The target is an NHR domain-containing protein from Osteoglossocephalai: MTTQHNTGTRPSQELYPPNVCGCHCLGPLSFHKRALGTKVCLSLGGRRVERDRETFQNGLTFSSRPIRVQEKIRLRVECCDQHWHGALRLGFTIIPPSSSGPLFPPPMAIPDLTTTYGYWASTVPSSHLMPGAELRFWVTPRGMLVYEGPNGLRYKLLKGVDVTRPLWAMIDVHGQTRAVLLLGEAHGEFLG

The starting binder is a 64-residue miniprotein: EIDVKKFSIEELDQMIQELEVKFGRRTASPEEVALYFRAVSQRIRLANIEFAKDDPFGPNNLAQ

Co-folded model of the target and the binder:
Amino acid sequence: MTTQHNTGTRPSQELYPPNVCGCHCLGPLSFHKRALGTKVCLSLGGRRVERDRETFQNGLTFSSRPIRVQEKIRLRVECCDQHWHGALRLGFTIIPPSSSGPLFPPPMAIPDLTTTYGYWASTVPSSHLMPGAELRFWVTPRGMLVYEGPNGLRYKLLKGVDVTRPLWAMIDVHGQTRAVLLLGEAHGEFLG
Amino acid sequence: EIDVKKFSIEELDQMIQELEVKFGRRTASPEEVALYFRAVSQRIRLANIEFAKDDPFGPNNLAQ
């Protein structure tokens, strides 16, 4: 694999901040290179995903590695498409994205995954989803999905996430949201 | 006009799911688009109220 598994292939830093990782970091966060919706393209070393203009769906993505409980996953909305309706979906899974067959992932996190135990996802407020908006989400030790919008306010969007097993982040680039960028939140602000 | 305030989180999630299928098929009426936005707003509002009881982090901010 020539991009994310090869130290000789690195993302460009000209347009975006470097992806840095502090001494307690699990490593930089990027999108999983193989468990990708059929209508998305990755760029910037797997930190940016963009969905095809001709669909509202098939934008499912996952983190490249498990996340920690309380790890704040930061996103920037890069592009929207007012032609479509529907909001970005954020969530977690205990099912390793790499363990699924070649037809994975399905078109949408909700309902295509969330009807199966082990997948949890919620929509976020659609009024927050303008280009340049920075969002954060994480799971608490009690299994609550918390979302922080560009207004700095925190929303408890769902409960019951199984925090006793390794979790991967789910990011469904859905509907009006067409592109998002991971901001490398595995570093710097972590105390653990 | 449907009053979203009478539905549970589970019922709102089902309603949102059904409406999003119509968005992909481009069969949603203007009334159904408006209902979707009301349902999402109410679902988030209810989640913030109800989940505060299960989490010691204090009161949540209300959805817009």
């Amino acid at each position: 694999m020539t991009t994310q598994h090869n130290t000789g292939t690195r993302p460009s830093q000209e347009l975006y901040p470097p992806n840095v990782c502090g001494c307690h970091c699990l490593g930089p966060l990027s999108f999983h290179k193989r468990a990708l919706g059929t209508k998305v393209c990755l760029s910037l070393g797997g930190r940016r995903v963009e969905r095809d203009r001709e669909t509202f769906q098939n934008g499912l993505t996952f983190s490249s590695r498990p996340i920690r409980v309380q790890e704040k996953i930061r996103l920037r909305v890069e592009c929207c498409d007012q032609h479509w309706h529907g909001a970005l979906r954020l969530g977690f899974t205990i099912i390793p994205p790499s363990s699924s067959g070649p037809l994975f992932p399905p078109p949408m996190a909700i309902p295509d995954l969330t009807t199966t135990y082990g997948y949890w996802a919620s929509t976020v407020p659609s009024s927050h989803l303008m280009p340049g908006a920075e969002l954060r989400f994480w799971v608490t030790p009690r299994g609550m999905l918390v979302y922080e919008g560009p207004n700095g306010l925190r929303y408890k969007l769902l409960k019951g996430v199984d925090v006793t097993r390794p979790l991967w982040a789910m990011i469904d680039v859905h509907g009006q949201t067409r592109a998002v960028l991971l901001l490398g939140e595995a570093h710097g602000e972590f105390l653990g | 006009e449907i009053d979203v305030k009478k539905f549970s989180i589970e019922e709102l999630d089902q309603m949102i799911q059904e409406l999003e299928v119509k968005f992909g098929r481009r069969t949603a009426s203007p009334e159904e688009v408006a209902l979707y936005f009301r349902a999402v707003s109410q679902r988030i509002r209810l989640a913030n109220i109800e989940f505060a009881k299960d989490d010691p982090f204090g009161p949540n901010n209300l959805a817009q």

The site spans the target's strands around Arg89, Thr123 and Met144 to Lys159, along with nearby loops and short helical stretches. Every structure and binding outcome here comes from computation, not experiment. Each round makes one or more swaps in the parent, the best binder so far. The first parent is the starting design, which has no reliable modelled pose.

## Round 1: position 51

Could you estimate whether phenylalanine 51 to tryptophan strengthens, weakens or preserves binding?

Result: Strengthens it greatly, by this estimate. The binder now docks convincingly. Trp51, in its second helix, lies against the target's Met144 and Lys156 through Lys159, and makes a backbone hydrogen bond to Lys156. The larger ring plausibly covers more of this patch of methionine, leucines and lysine stems. This variant becomes the parent.

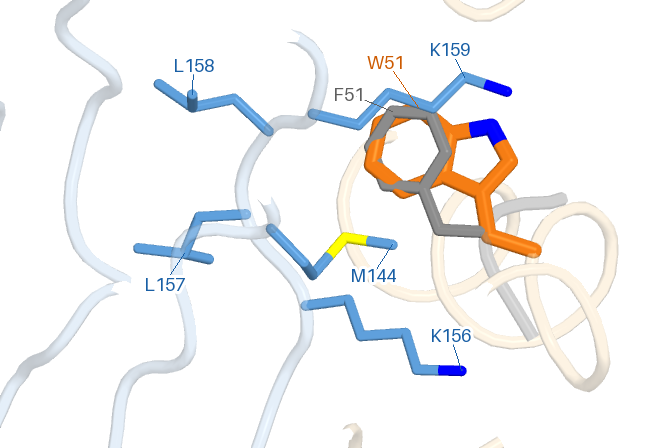
Phenylalanine 51 to tryptophan beside target Met144 and Lys156 through Lys159, with the old side chain gray, the new one orange and target residues blue. The close-ups each come from a single predicted structure, whose polar contacts are dashed; the description keeps to bonds found in a majority of the models.

## Round 2: positions 59 and 63

What happens to binding if we go with proline 59 to glutamine and alanine 63 to leucine?

Result: Predicted binding gets weaker. In the binder's tail loop, Pro59 rests on the target's Val146, Arg154 and Lys156, with a backbone hydrogen bond to Lys156, whereas Gln59 only grazes Arg154 and Tyr155. Leu63 loses alanine's contact with target Tyr155, and binder Phe23 leaves target Gly86. Either swap could be responsible, and neither is kept.

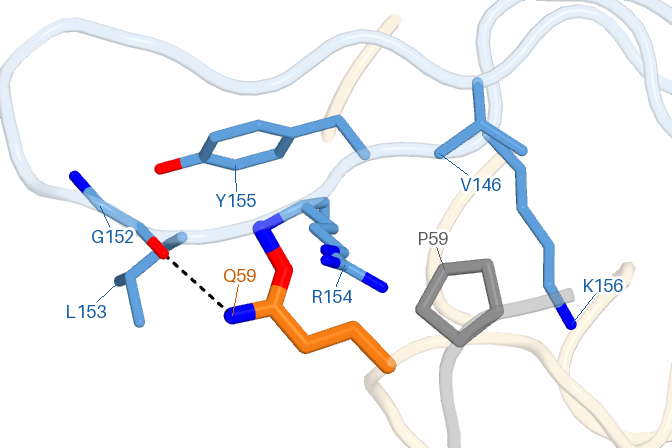
Proline 59 to glutamine, with target Val146 and Gly152 through Lys156.

## Round 3: position 26

Quick question: does arginine 26 to lysine make the binder bind better?

Result: No, predicted binding stays about the same. Both versions of this loop residue hydrogen-bond to the target's His83 and lean on His83 and Trp84. One long, positive side chain apparently substitutes for the other. The parent keeps arginine.

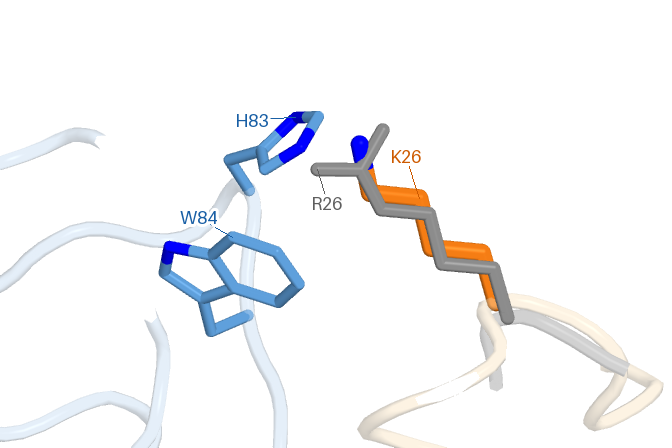
Arginine 26 to lysine, with target His83 and Trp84.

## Round 4: positions 20, 24, 26 and 47

What would you expect from glutamate 20 to aspartate, glycine 24 to serine, arginine 26 to glycine and alanine 47 to glycine?

Result: Expect much weaker binding, with no reliable pose. In the parent, Glu20 on the first helix forms a salt bridge with the target's Arg89, which the shorter aspartate may struggle to reach. Glycine 26 has no side chain to offer target His83 and Trp84. Binder Gly24 and Ala47 only brush target Phe56 and Lys156, respectively, though glycine at 47 could loosen the second helix. The causes cannot be separated, and all four swaps are dropped.

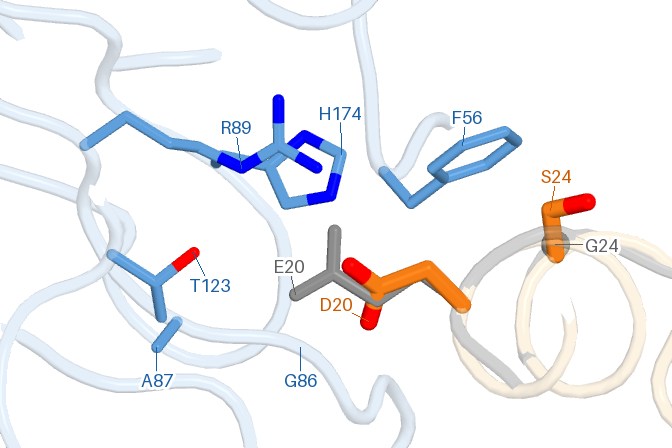
Glutamate 20 to aspartate and glycine 24 to serine, overlaid on the parent's pose, with target Phe56, Gly86, Ala87, Arg89, Thr123 and His174.

## Round 5: position 57

By your best estimate, does phenylalanine 57 to aspartate strengthen, weaken or preserve binding?

Result: Weakens it, by this estimate. The tail's Phe57 sits against the target's Pro141 and Arg142, while Asp57 finds no lasting partner, even with that arginine nearby. This suggests that a broad nonpolar surface is more useful here than a negative charge. Phe57 stays.

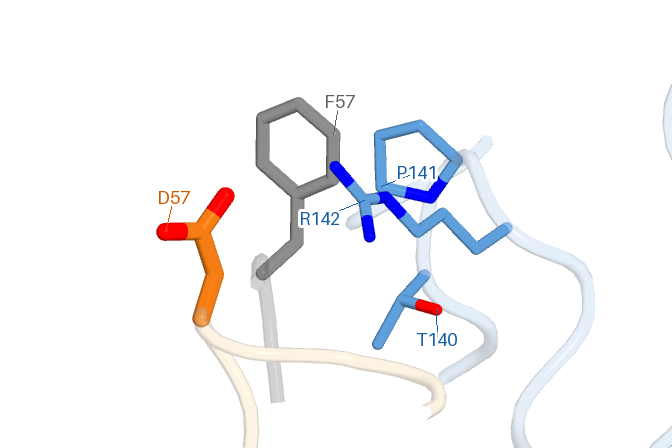
Phenylalanine 57 to aspartate, with target Thr140, Pro141 and Arg142.

## Round 6: positions 26, 40, 52 and 59

What happens with arginine 26 to leucine, valine 40 to proline, alanine 52 to isoleucine and proline 59 to alanine?

Result: Predicted binding gets much weaker, and the docking becomes uncertain. The parent's Val40 touches target Thr123 from within the second helix, where proline would likely disrupt the backbone. Leu26 cannot make arginine's side-chain hydrogen bond to target His83. The loop residues Ala52 and Pro59 both make backbone hydrogen bonds to target Lys156 in the parent, and these may be disturbed too. Proline 40 is a reasonable but unproven suspect. The parent stands.

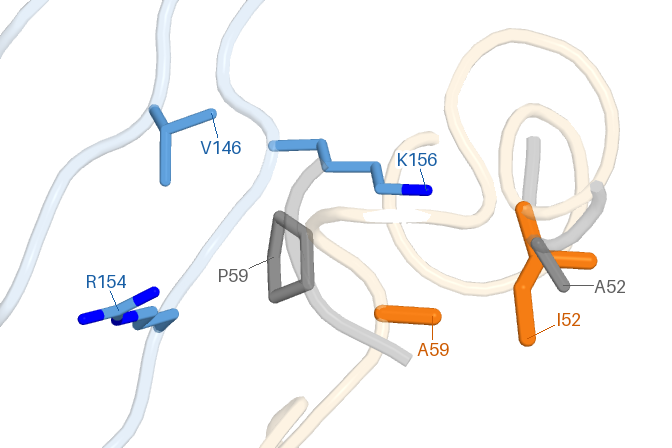
Proline 59 to alanine and alanine 52 to isoleucine, with target Val146, Arg154 and Lys156.

## Round 7: positions 37 and 44

Do phenylalanine 37 to aspartate and isoleucine 44 to valine make the binder bind better?

Result: Yes, predicted binding goes up. Both lie in the second helix. Phe37 hardly reaches the target's Ser126, but Asp37 hydrogen-bonds to it, a natural pairing of carboxylate and hydroxyl. The smaller Val44 retains isoleucine's contacts with target Pro125, Tyr155 and Leu157, and binder Glu20 gains contact with target His174. The new hydrogen bond may help, but neither swap is tried alone. Both enter the parent.

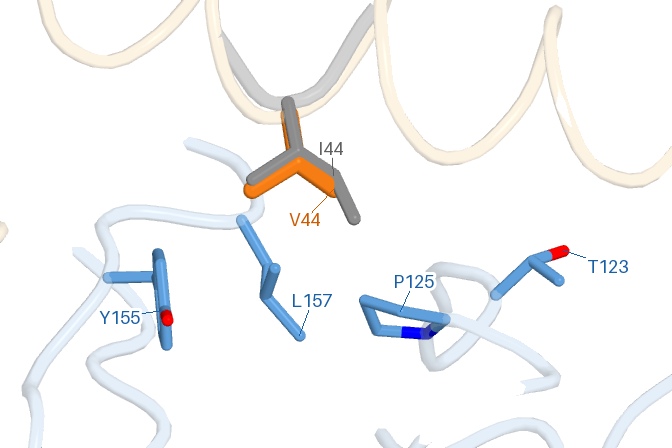
Isoleucine 44 to valine, with target Thr123, Pro125, Tyr155 and Leu157.

## Round 8: position 59

What would you expect if proline 59 to tyrosine were applied?

Result: Expect roughly unchanged binding. Tyr59 keeps proline's contact with the target's Arg154 but gives up Val146 and Lys156. Those contacts seem dispensable in this parent, which cautions against blaming round 2 solely on the loss of proline. The swap is not carried forward.

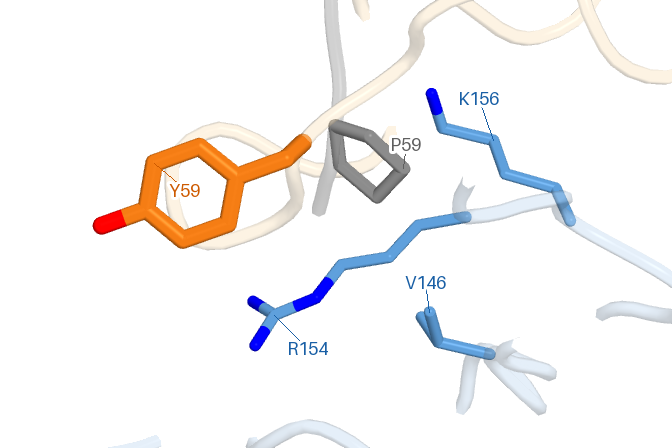
Proline 59 to tyrosine, with target Val146, Arg154 and Lys156.

## Round 9: position 55

Would you estimate that aspartate 55 to tyrosine strengthens, weakens or preserves binding?

Result: Preserves it, by this estimate. The loop's Asp55 hydrogen-bonds to target Thr140 and touches Arg142 and Met144, while Tyr55 lies on Met144 and Lys159. Binder Trp51 and Ala52 lose their backbone hydrogen bonds to target Lys156, and binder Asp54 trades its salt bridge with Lys159 for a backbone hydrogen bond to Arg142. Binder Phe57 picks up target Val146 and Arg154. Gains and losses appear to cancel, and Asp55 remains.

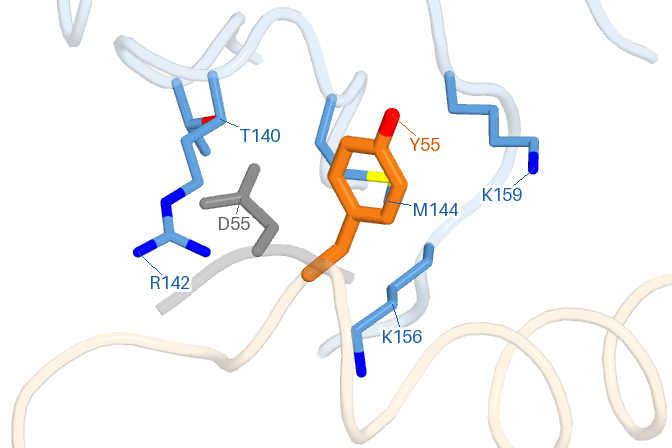
Aspartate 55 to tyrosine, with target Thr140, Arg142, Met144, Lys156 and Lys159.

## Round 10: position 37

What happens to binding if we go with aspartate 37 to tryptophan?

Result: Nothing really; the prediction is roughly unchanged. The hydrogen bond to target Ser126 gives way to ring contacts with Ala87, Ser126, Ser127 and Gln176. Binder Val40 gains target Pro125, while binder Glu20 and Phe57 lose target His174 and Pro141, respectively. Broader packing seems able to replace the polar bond without bettering it. The parent keeps Asp37.

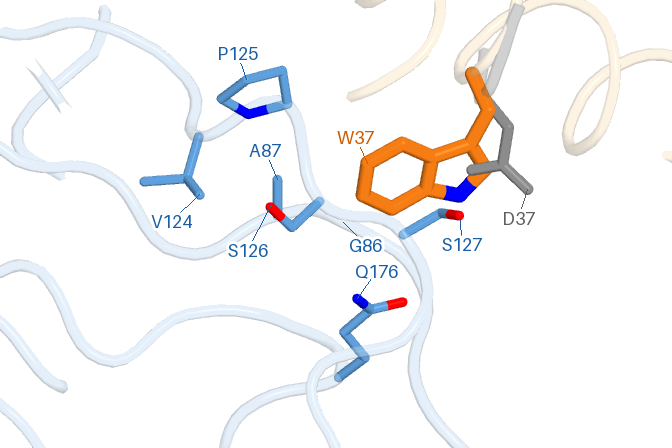
Aspartate 37 to tryptophan, with target Gly86, Ala87, Val124 through Ser127 and Gln176.

## Round 11: position 20

Quick question: does glutamate 20 to tyrosine improve binding?

Result: No, it is predicted to bind far worse, with no dependable pose. Glu20 pairs with the target's Arg89 and rests against His174. Tyrosine removes the charge and adds bulk. Since this is the only swap, the position clearly matters to the prediction, probably through the salt bridge. Glu20 stays.

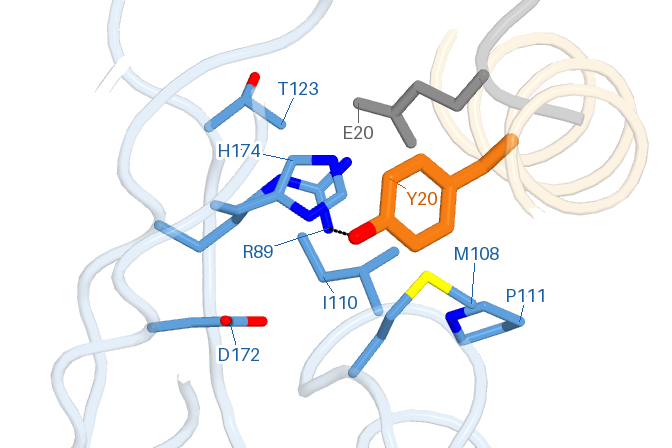
Glutamate 20 to tyrosine, with target Arg89, Met108, Ile110, Pro111, Thr123, Asp172 and His174.

## Round 12: positions 20 and 26

What would you expect from glutamate 20 to tyrosine together with arginine 26 to glutamate?

Result: Expect much weaker binding. This time there is a pose, with Tyr20 touching target Arg89, Met108 and His174 and hydrogen-bonding to His174, but without the salt bridge. Glu26 only skims target Trp84, where arginine packs. Binder Tyr36 loses its hydrogen bond to target Ala87, and binder Asn48 and Pro59 slip off target Lys156. Tyrosine's added contacts seem a poor substitute for the charge pair, though Glu26 may also contribute. Both swaps are discarded.

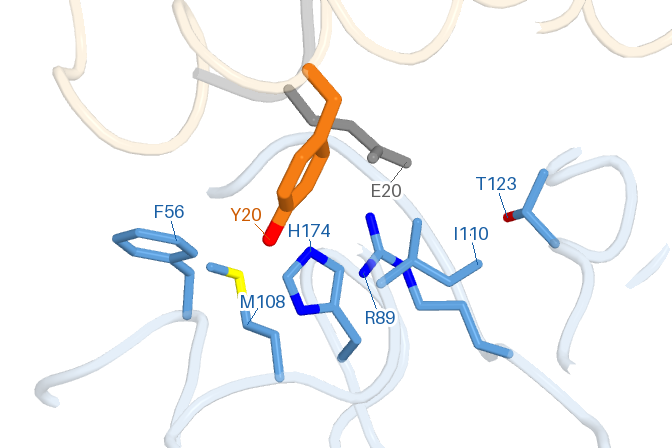
Glutamate 20 to tyrosine, with target Phe56, Arg89, Met108, Ile110, Thr123 and His174.

## Round 13: position 51

Could you estimate whether tryptophan 51 to phenylalanine strengthens, weakens or preserves binding?

Result: Weakens it, by this estimate. Phe51 touches the same target residues, Met144 and Lys156 through Lys159. However, binder positions 51 and 52 lose their backbone hydrogen bonds to Lys156, although Asp55 gains one. Binder Asn48 and Val40 also lose packing against target Lys156 and Thr123, respectively. In line with round 1, the larger ring may seat the helix better against the strand. Trp51 is retained.

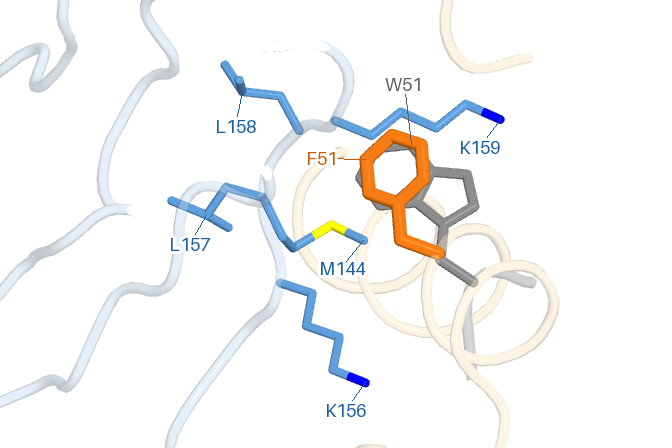
Tryptophan 51 to phenylalanine, with target Met144 and Lys156 through Lys159.

## Round 14: positions 26, 36, 57 and 58

What happens with arginine 26 to alanine, tyrosine 36 to glutamate, phenylalanine 57 to aspartate and glycine 58 to tyrosine?

Result: Predicted binding gets much weaker. The first three positions all lose steady contact: 26 with target Trp84, 36 with Gly86 and Ala87, and 57 with Thr140 and Pro141. The hydrogen bond from the second helix's Tyr36 to the target's Ala87 backbone goes too. Where Gly58 just brushes target Lys156, Tyr58 reaches Trp138, Thr140 and Val146 and hydrogen-bonds to Trp138, but that apparently cannot compensate. Only Asp57 has been unfavorable by itself, in round 5, and the others are not isolated. None is kept.

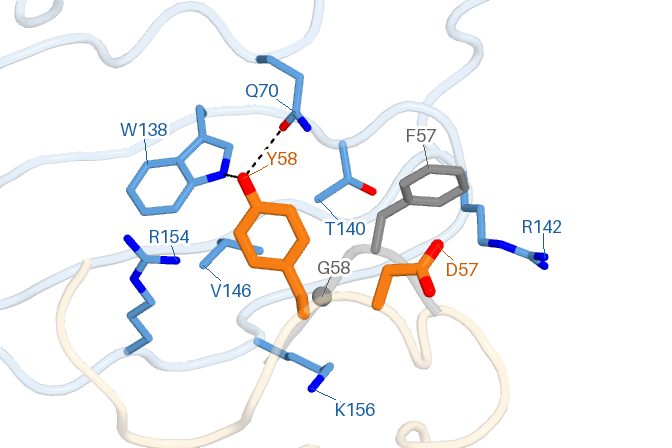
Glycine 58 to tyrosine and phenylalanine 57 to aspartate, with target Gln70, Trp138, Thr140, Arg142, Val146, Arg154 and Lys156.

## Round 15: positions 9, 26, 41 and 61

Do isoleucine 9 to leucine, arginine 26 to lysine, serine 41 to aspartate and asparagine 61 to glutamine improve binding?

Result: Yes, predicted binding goes up. Lys26 keeps the contact with target Trp84 and adds a hydrogen bond to His83 that this parent lacks, although the same swap is neutral in round 3. Position 9, in the first helix, has no steady target contact either way. Asp41 in the second helix and Gln61 in the tail newly graze target Pro125 and Arg154, respectively. Binder Asp54 and Asp55 gain backbone hydrogen bonds to target Lys156, and binder Phe57 moves from Pro141 to Val146 as Pro59 leaves Val146 and Arg154. The contacts do not single out a cause. All four swaps are kept.

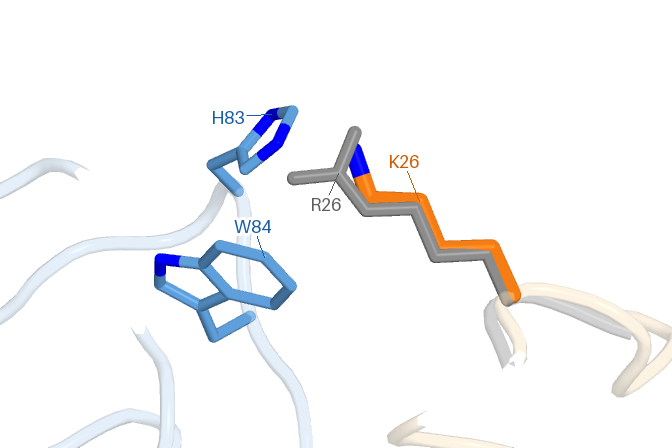
Arginine 26 to lysine, with target His83 and Trp84.

## The resulting design

The best design overall comes from round 15: EIDVKKFSLEELDQMIQELEVKFGRKTASPEEVALYDRAVDQRVRLANIEWAKDDPFGPNQLAQ

It carries Leu9, Lys26, Asp37, Asp41, Val44, Trp51 and Gln61. Its modelled interface is convincing, and its predicted binding is far better than the starting design's.

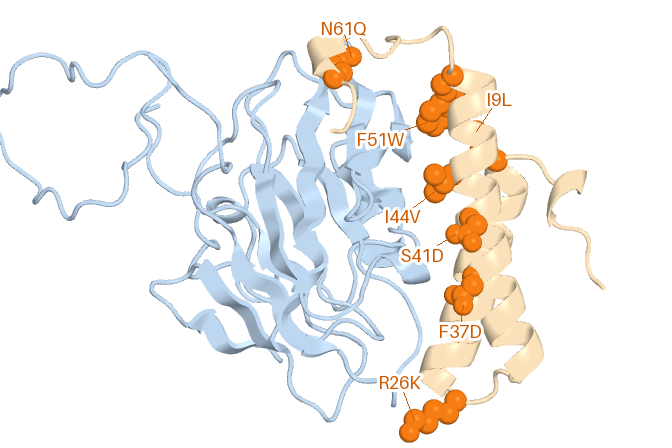
The whole final complex, with the target pale blue, the binder pale orange and side chains that differ from the start as orange spheres.

## What this target wants

The predictions most clearly favor two binder residues: tryptophan at 51, covering the target's Met144 and Lys156 through Lys159, and glutamate at 20, pairing with target Arg89 beside His174. Phenylalanine at 57 is preferred over aspartate, and ends up against target Val146 and Arg154 through Lys156.

In the final model, binder residues 48, 51, 52, 54 and 55 hydrogen-bond with the target's Lys156 through backbone atoms, and binder Asp54 pairs with target Lys159. Along the second helix, Tyr36 and Arg43 bond to the backbone of target Ala87 and Leu157, respectively, while valines 40 and 44 supply nonpolar packing. Most of these roles are not examined individually.

There is more freedom elsewhere. Position 26 accepts lysine or arginine beside target His83 and Trp84, position 37 accepts aspartate or tryptophan, and tyrosine is tolerated at 55 or 59.

The predictions argue against tyrosine at 20, phenylalanine at 51 and aspartate at 57. Proline or glycine within the second helix, and removal of Tyr36 or the positive side chain at 26, also look risky, though that evidence comes only from combined swaps.